Q: What surface of the target does the binder cover?

A: The target is ribosomal protein S3AE from Pseudomonadota. The binder, a nanobody, covers a helical surface bearing a tyrosine and several acidic side chains, plus a neighboring loop.

Q: The target sequence is: MANPQADHRPLALTRQQEQKLVERIDRVSSYEDLKHVQELIRKNLGAELRIAPGPNEVRTVRGIIVVLEEKPGLCKKARQSVPAAVRRCLTEHPEIAYALLDAHDLFGSR

The starting nanobody is: DVQLVESGGGLVQPGGSLRLSCAASGRTFSINLMGWFRQAPGKEREFIGAIRLSRGNIYYALSEYGRFTISRDNSKNTLYLQMNSLRPEDTAVYYCAASRGRIFYKSSSYDYWGQGTLVTVSS

Predicted complex (target, then binder):
């Protein structure tokens, strides 16, 4: 017997959640709020939003890598639209990007 | 107890290059960050980039797109700003700054400042 909760929950929630998540990310205005959104994605969707510097020692805002890891049941559009919203946030609020780079280099966080 | 002395400013034509230097002296063992800022007339001081001395990570402001390069002398405590493809809007007083703290992008987080060196880009 299939697990109805697994089938229903990811499918029904991920399409609506994609739109709400993008809108939520567009309203982020602080580094702490961005970290909160990353945690909500991990807790509520079982997915990981990774935000890390590029492979080089040189840190630029444009070089930040943003990936939403694939999970069963996640809307495919979210893997494109969520990272794009994060990049808009970092462009509109460079201080968030600077804080993220600073924290990553001190603590090794994502 | 830390002195920063900038040099290398001057007049240059559009499209030209300049290399700014910042020599740090004094009680430099407590410095975690060195950075470059600039201030054009009538504008707020603007972050350009910084280096974290312990790890060597270099950070650039969003507005930088490859024209400016930060480096340091391995012998110690000298910071450089290589500026290429200069434009009239790059005209400003350029400041070297140092911090005992960790926040690299806020001018208010820097404890020590040089006197500034004037860069004028004009034909």
């Amino acid at each position: 017997m299939a697990n109805p909760q697994a089938d229903h929950r990811p499918l029904a929630l991920t399409r609506q959640q994609e739109q709400k998540l993008v809108e939520r990310i567009d309203r982020v205005s602080s580094y702490e709020d961005l970290k909160h959104v990353q945690e909500l994605i991990r807790k509520n969707l079982g997915a990981e939003l990774r935000i890390a510097p590029g492979p080089n020692e040189v840190r630029t805002v444009r070089g930040i890598i943003v990936v939403l890891e694939e999970k069963p049941g996640l809307c495919k559009k979210a893997r494109q639209s969520v990272p794009a919203a994060v990049r808009r946030c970092l462009t509109e609020h460079p201080e968030i990007a600077y804080a993220l780079l600073d924290a990553h280099d001190l603590f090794g966080s994502r | 107890d830390v002195q920063l002395v900038e040099s290398g400013g001057g007049l240059v034509q559009p499209g030209g290059s300049l290399r700014l230097s910042c020599a740090a002296s004094g009680r430099t063992f407590s410095i975690n960050l060195m950075g470059w800022f600039r201030q054009a007339p009538g504008k707020e001081r603007e972050f350009i980039g910084a280096i974290r001395l312990s790890r060597g990570n270099i950070y650039y402001a969003l507005s930088e797109y490859g024209r400016f390069t930060i480096s340091r002398d391995n012998s110690k405590n000298t910071l450089y700003l290589q500026m290429n493809s200069l434009r009239p809007e790059d005209t400003a007083v350029y400041y070297c700054a140092a911090s005992r703290g960790r926040i690299f992008y806020k001018s208010s987080s820097y404890d020590y400042w040089g006197q500034g060196t004037l860069v004028t880009v004009s034909s």

How should I read the comparisons?

A: The structures are predicted, and every effect on binding is a computational judgment of the modelled interface, not a measurement. Each design is built on the current lead and compared with it, beginning with the starting nanobody. Numbering is sequential along each chain, with no antibody scheme.

Q: What does Tyr105→Thr do in the binder's CDR3?

A: It scores far below the starting design. Tyr105 rests against the target's Tyr98, whereas with threonine the nanobody cannot be placed reliably. A short side chain probably cannot replace the ring's broad contact.

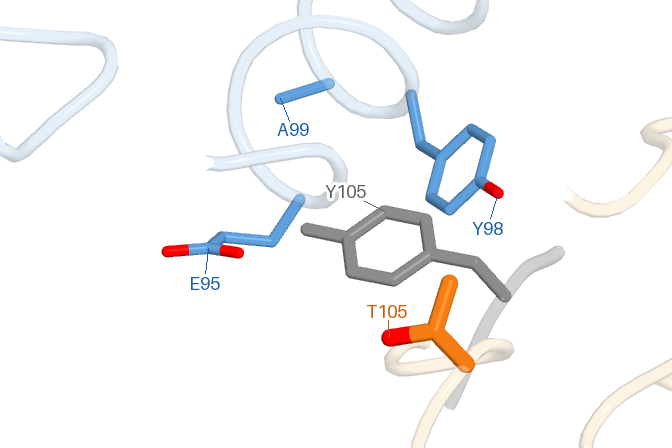
Tyr105→Thr, with the old side chain gray, the new one orange, and target residues Glu95, Tyr98 and Ala99 blue. In every panel, a dashed line is a polar contact in that particular model; a bond that most other predictions lack is treated as absent in the text.

Q: And Arg102→Asn + Tyr105→Ile?

A: The calculation strongly disfavors it. In the current lead, binder Arg102 forms a salt bridge with target Asp102 and lies against Leu106. Both that arginine and the ring at 105 are now gone, and no dependable binding mode emerges, so the blame cannot be divided.

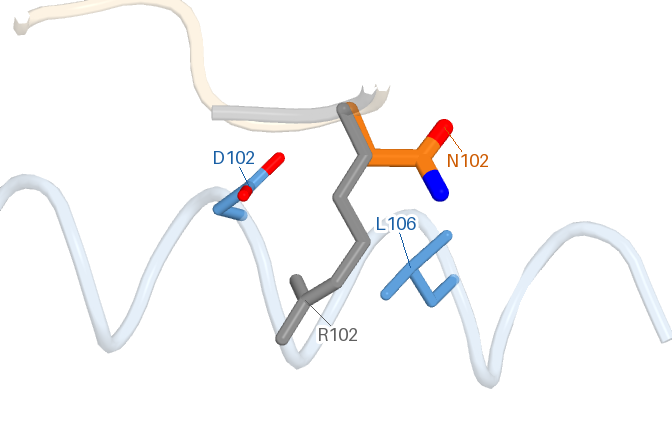
Arg102→Asn beside target Asp102 and Leu106.

Q: What about Arg102→His + Tyr105→Ile?

A: This also comes out far behind. The same two contacting side chains are replaced and the nanobody's position is again uncertain, so the pair says little about histidine itself.

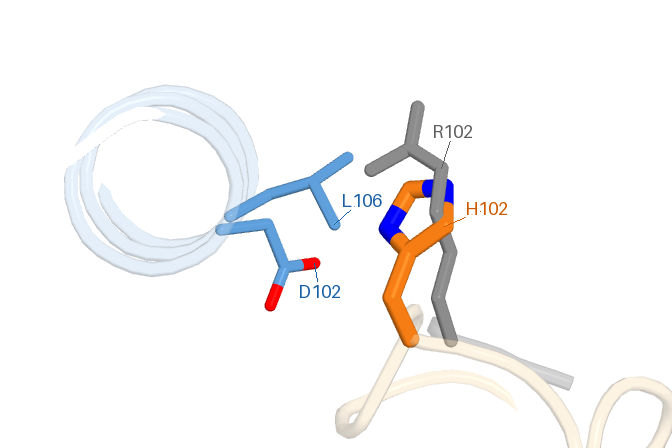
Arg102→His beside target Asp102 and Leu106.

Q: How does Phe104→Ile fare?

A: The modelled interface deteriorates sharply. Phe104, in CDR3, lies against target Tyr98 and Asp102, while the isoleucine design finds no convincing placement. Being hydrophobic is apparently not enough here.

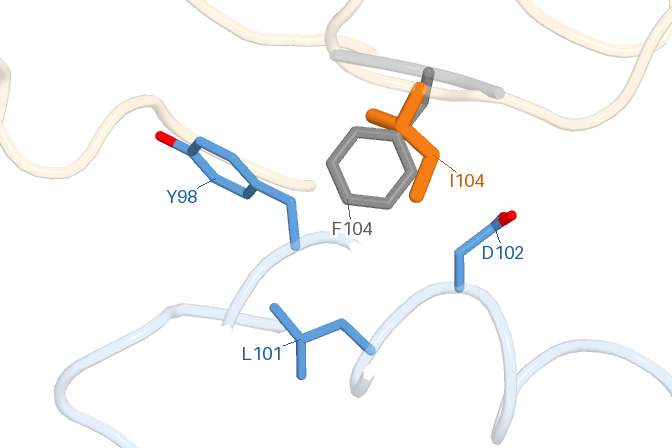
Phe104→Ile with target Tyr98, Leu101 and Asp102.

Q: What happens with Phe29→Ser in CDR1?

A: It scores about level with the current lead and is not kept. Neither side chain makes a lasting contact with the target, which fits the lack of effect.

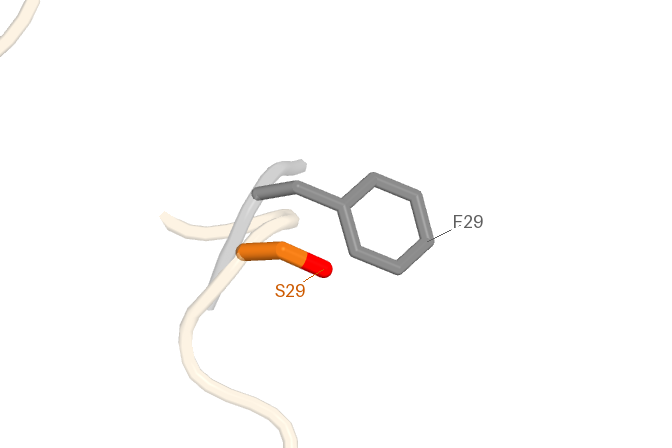
Phe29→Ser, with no target residue close enough to draw.

Q: And Arg55→Gln in CDR2?

A: The prediction is essentially unchanged, so arginine stays. Arg55 hydrogen-bonds to the backbone of target Asp105, a residue that glutamine only grazes. Binder Asn57 gains a hydrogen bond to that aspartate, which may compensate.

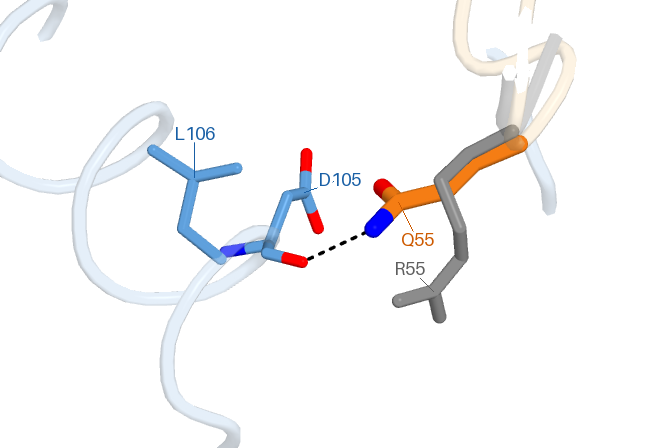
Arg55→Gln near target Asp105 and Leu106.

Q: What does Asn57→Gly do?

A: It is expected to be a much weaker binder, with no reliable placement. Asn57 only brushes target Glu57, Arg59 and Asp105, so the contacts do not explain the size of the loss. Glycine might make CDR2 too flexible.

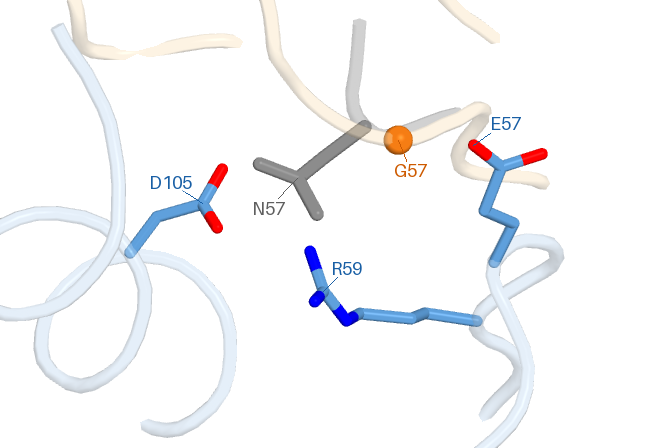
Asn57→Gly near target Glu57, Arg59 and Asp105.

Q: How about Tyr59→Glu?

A: It scores far below the current lead. Binder Tyr59 sits against target Arg59, Leu101 and Asp105 and hydrogen-bonds to that aspartate; with glutamate, the complex is poorly defined. Losing the ring and bringing negative charge toward Asp105 could both contribute.

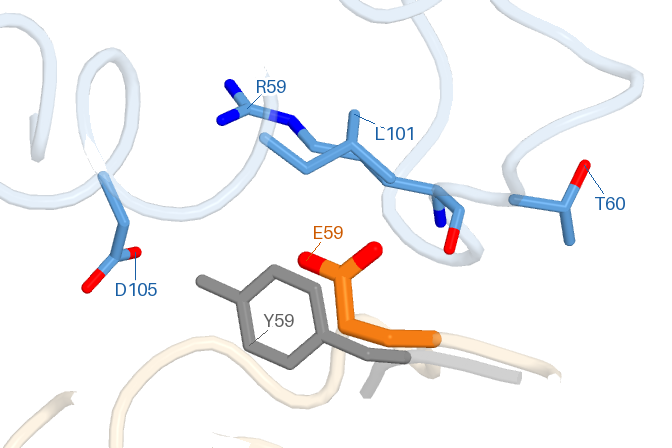
Tyr59→Glu among target Arg59, Thr60, Leu101 and Asp105.

Q: And Phe104→Val?

A: It is heavily disfavored, leaving the starting design as the current lead. No trustworthy arrangement emerges. Like isoleucine, valine branches near the backbone and probably cannot reproduce the ring's flat contact with target Tyr98 and Asp102.

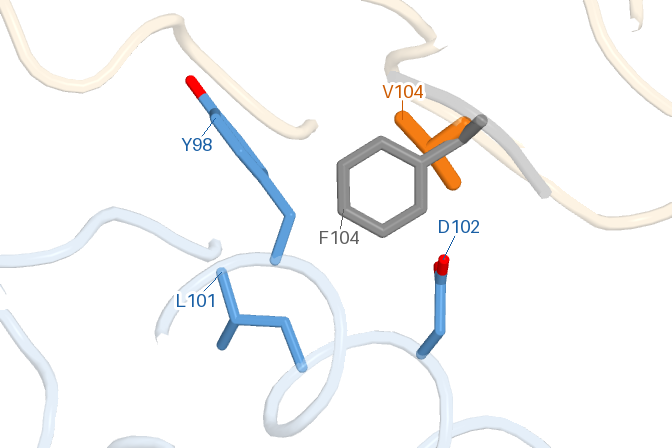
Phe104→Val with target Tyr98, Leu101 and Asp102.

Q: What about Tyr105→Trp?

A: The modelled interface improves, and this becomes the current lead. Where tyrosine meets only target Tyr98, tryptophan also reaches Glu95 and Ala99. Its larger double ring seems to suit this surface by spanning neighboring turns of the helix.

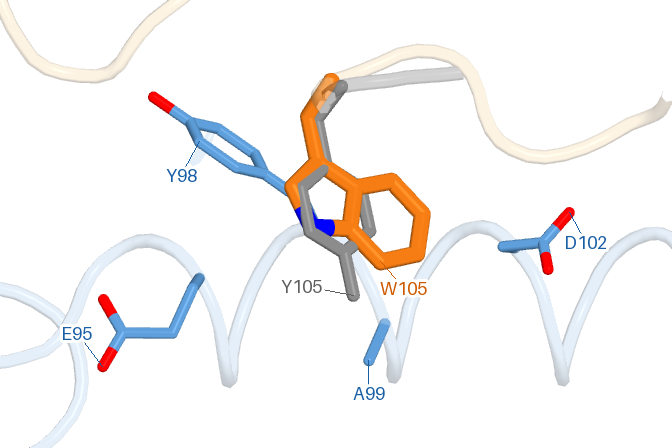
Tyr105→Trp with target Glu95, Tyr98, Ala99 and Asp102.

Q: How does Ile103→Tyr + Phe104→Ile fare?

A: It comes out far behind the new lead, with no well-defined complex. Binder Ile103 has no consistent target contact, whereas Phe104 meets target Tyr98 and Asp102. Given its earlier result, Phe104→Ile could account for the loss, leaving the tyrosine's effect unknown.

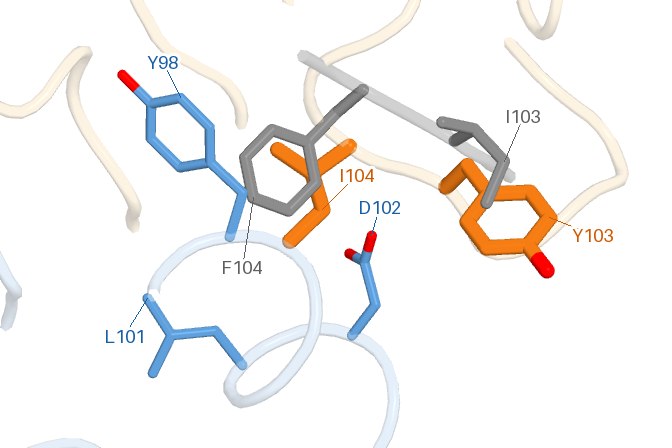
Ile103→Tyr + Phe104→Ile with target Tyr98, Leu101 and Asp102.

Q: And Phe104→Ile alone, now with Trp105 present?

A: It again scores far below the current lead and cannot be placed reliably. The wider contact of Trp105 evidently does not make up for removing phenylalanine from target Tyr98 and Asp102.

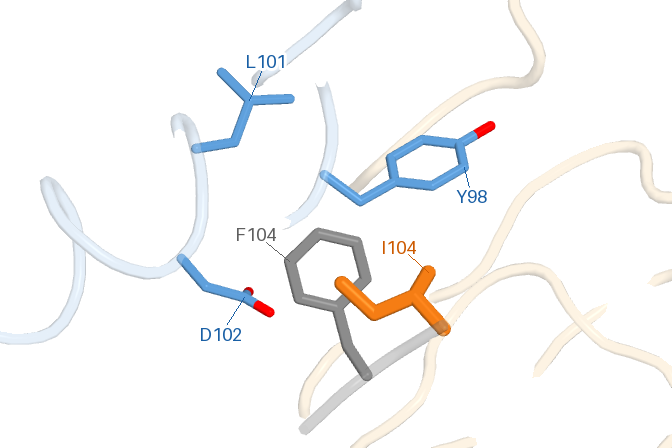
Phe104→Ile beside target Tyr98, Leu101 and Asp102.

Q: What does Trp105→Ile do?

A: The modelled interface deteriorates severely. The ring covering target Glu95, Tyr98 and Ala99 is gone, and no credible binding mode remains. This suggests that isoleucine at 105 could by itself explain the earlier paired designs that contain it.

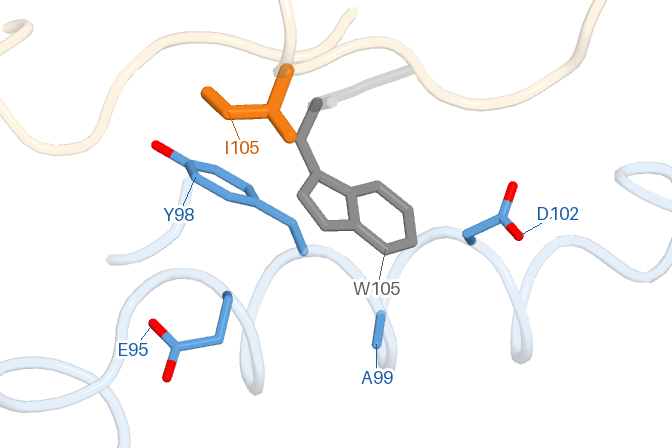
Trp105→Ile with target Glu95, Tyr98, Ala99 and Asp102.

Q: What about Phe29→Ser + Asn57→Arg?

A: The pair comes out ahead, and both substitutions join the current lead. Ser29 still makes no lasting contact, but Arg57 turns asparagine's glancing touch into a salt bridge with target Asp105. The nanobody shifts, and its Arg52 also pairs with that aspartate.

Along the target loop, binder Tyr60 leaves Val58, meets Glu57 and gains a hydrogen bond to Arg59. That target arginine loses its backbone hydrogen bond with binder Ile58 and its packing with binder Tyr59. Since Phe29→Ser alone is neutral in the starting design, Arg57 is the likelier cause of the gain, though it is not tried separately.

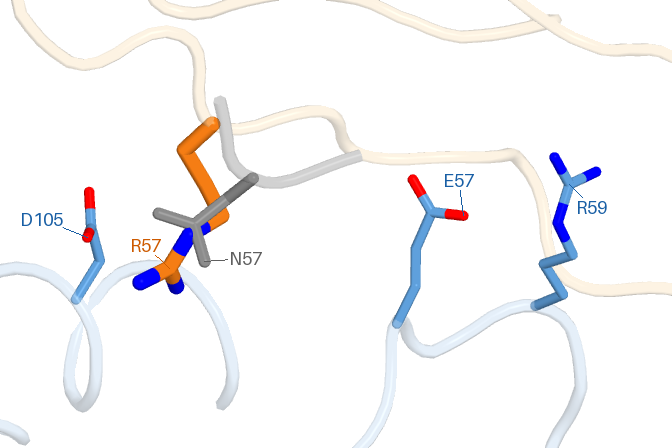
Asn57→Arg near target Glu57, Arg59 and Asp105.

Q: How does Trp105→Ile fare in this lead?

A: It is again strongly disfavored. Tryptophan here lies against target Glu95, Tyr98, Ala99 and Asp102, and isoleucine leaves the nanobody's placement unresolved. The added salt bridges in CDR2 apparently cannot stand in for that packing.

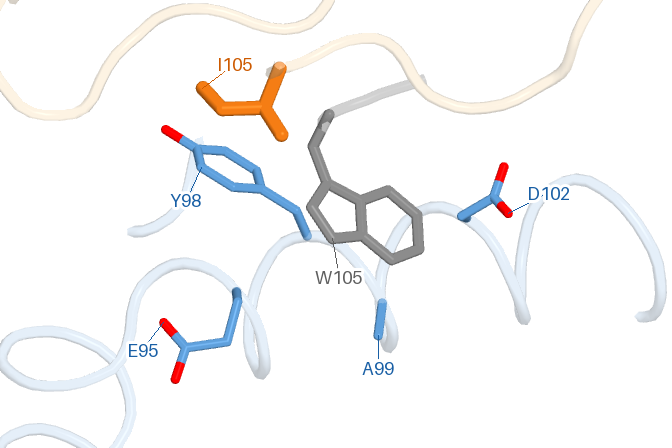
Trp105→Ile beside target Glu95, Tyr98, Ala99 and Asp102.

Q: And Trp105→His?

A: It is expected to be a much weaker binder. Histidine still meets target Glu95 and Tyr98 but loses Ala99 and Asp102. A small, polar ring seems to offer too little surface, so size probably matters along with aromatic character.

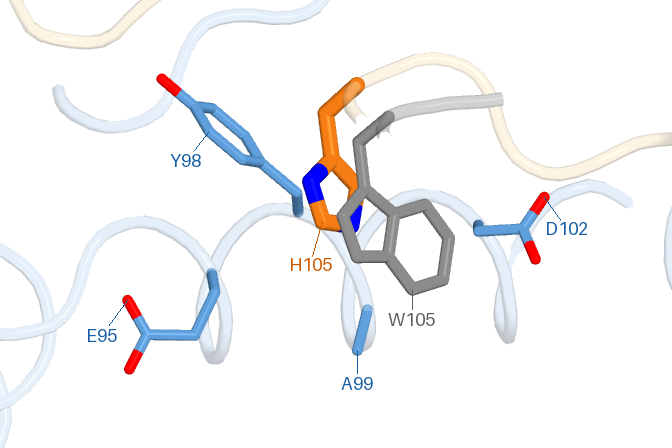
Trp105→His with target Glu95, Tyr98, Ala99 and Asp102.

Q: What does Arg102→His do alone?

A: It scores above the current lead and replaces it. Arginine forms salt bridges with target Asp102 and Asp105 and hydrogen-bonds to the backbone of Asp102. Histidine gives up the salt bridges, but hydrogen-bonds to Asp102 and stays packed against it and Leu106.

The nanobody shifts again. Its Arg57 now hydrogen-bonds to the backbone of target Glu57 and lies against target Arg59, despite their like charges. Binder Arg52 loses its bridge to Asp105, and binder Tyr60 loses its recently gained contacts. The compact ring may fit better, but these mixed changes do not clearly explain the gain.

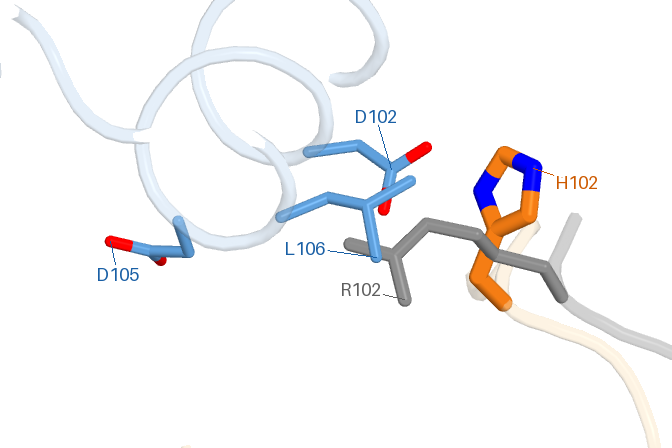
Arg102→His beside target Asp102, Asp105 and Leu106.

Q: How about Ile103→Arg + Trp105→Glu?

A: It falls far behind in the prediction. Either side chain at binder position 103 only skims target Asp102, while Glu105 keeps just Tyr98 of tryptophan's target partners. Binder Ile58 gains a backbone hydrogen bond with target Glu57, and Phe104 reaches target Leu101, but binder Arg57 and Tyr65 lose hydrogen bonds to target Glu57 and Arg62, respectively. Reduced packing and a negative charge near an acidic helix are plausible causes, although neither substitution is isolated.

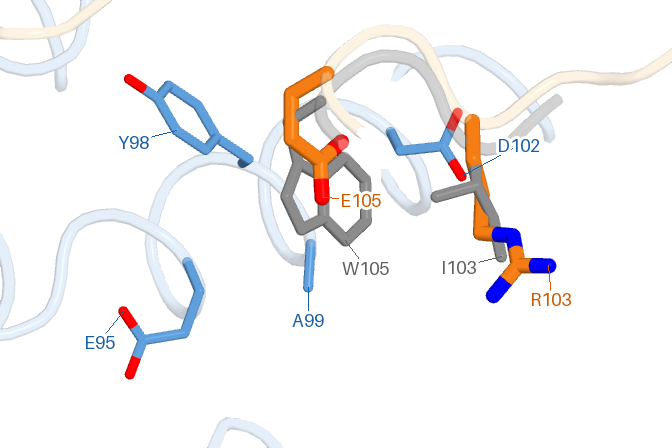
Ile103→Arg + Trp105→Glu with target Glu95, Tyr98, Ala99 and Asp102.

Q: And Arg57→Leu?

A: It scores about the same, so the current lead keeps arginine. Leucine trades arginine's hydrogen bond to target Glu57 and contact with Arg59 for packing against Glu57 and Asp105. Binder Ile58 and Arg55 gain hydrogen bonds to the backbones of target Glu57 and Asp105, respectively. Meanwhile, Arg55 nears the like-charged target Arg59, and Trp105 loses target Glu95. These changes may cancel, and a positive charge at 57 appears dispensable here.

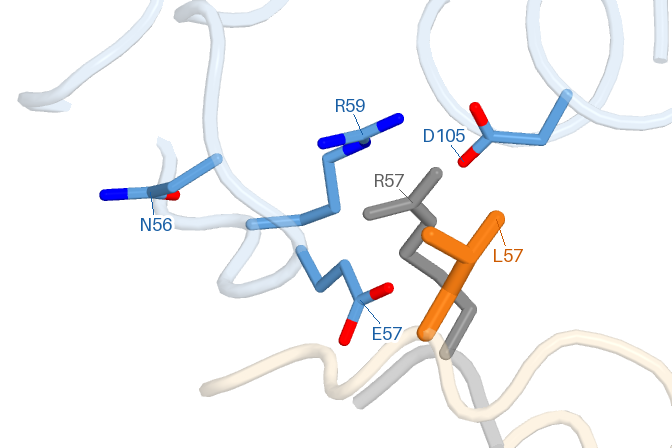
Arg57→Leu near target Asn56, Glu57, Arg59 and Asp105.

Q: Which design is best overall?

A: The one carrying Phe29→Ser + Asn57→Arg + Arg102→His + Tyr105→Trp. It scores far above the start, and its interface is predicted with confidence.

Its sequence is: DVQLVESGGGLVQPGGSLRLSCAASGRTSSINLMGWFRQAPGKEREFIGAIRLSRGRIYYALSEYGRFTISRDNSKNTLYLQMNSLRPEDTAVYYCAASRGHIFWKSSSYDYWGQGTLVTVSS

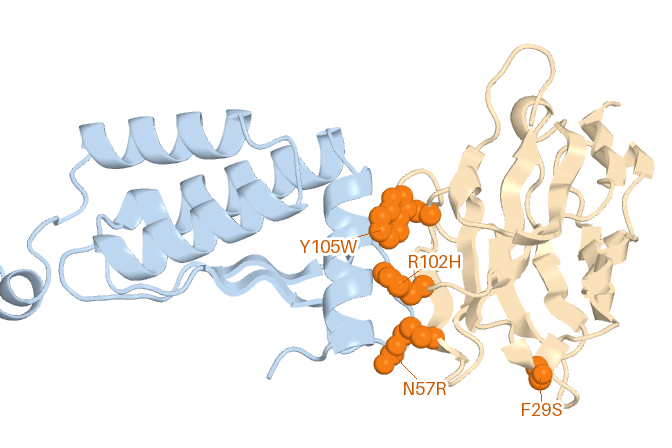
The final complex, with the target pale blue, the binder pale orange and side chains that differ from the start as orange spheres.

Q: What does this target want from a binder?

A: The predictions favor broad aromatic side chains against the helix around target Tyr98: phenylalanine at binder position 104, and tryptophan ahead of tyrosine at 105. They also favor keeping binder Tyr59, which spans the target's loop and helix. At binder position 102, histidine is preferred to arginine in the setting where it is tried alone. Position 57 accepts arginine or leucine, while the substitutions at 29 and 55 make little difference by themselves.

The modelled interface also includes binder Arg52 paired with target Asp102, binder Ile58 and Tyr60 along the target loop, and framework residues Phe47, Leu62, Glu64 and Tyr65 around target Tyr98 and Arg62. Their preferences are untested.

The calculation disfavors small or branched replacements for the CDR3 rings, histidine at 105, glycine at 57, and glutamate at 59 and probably at 105.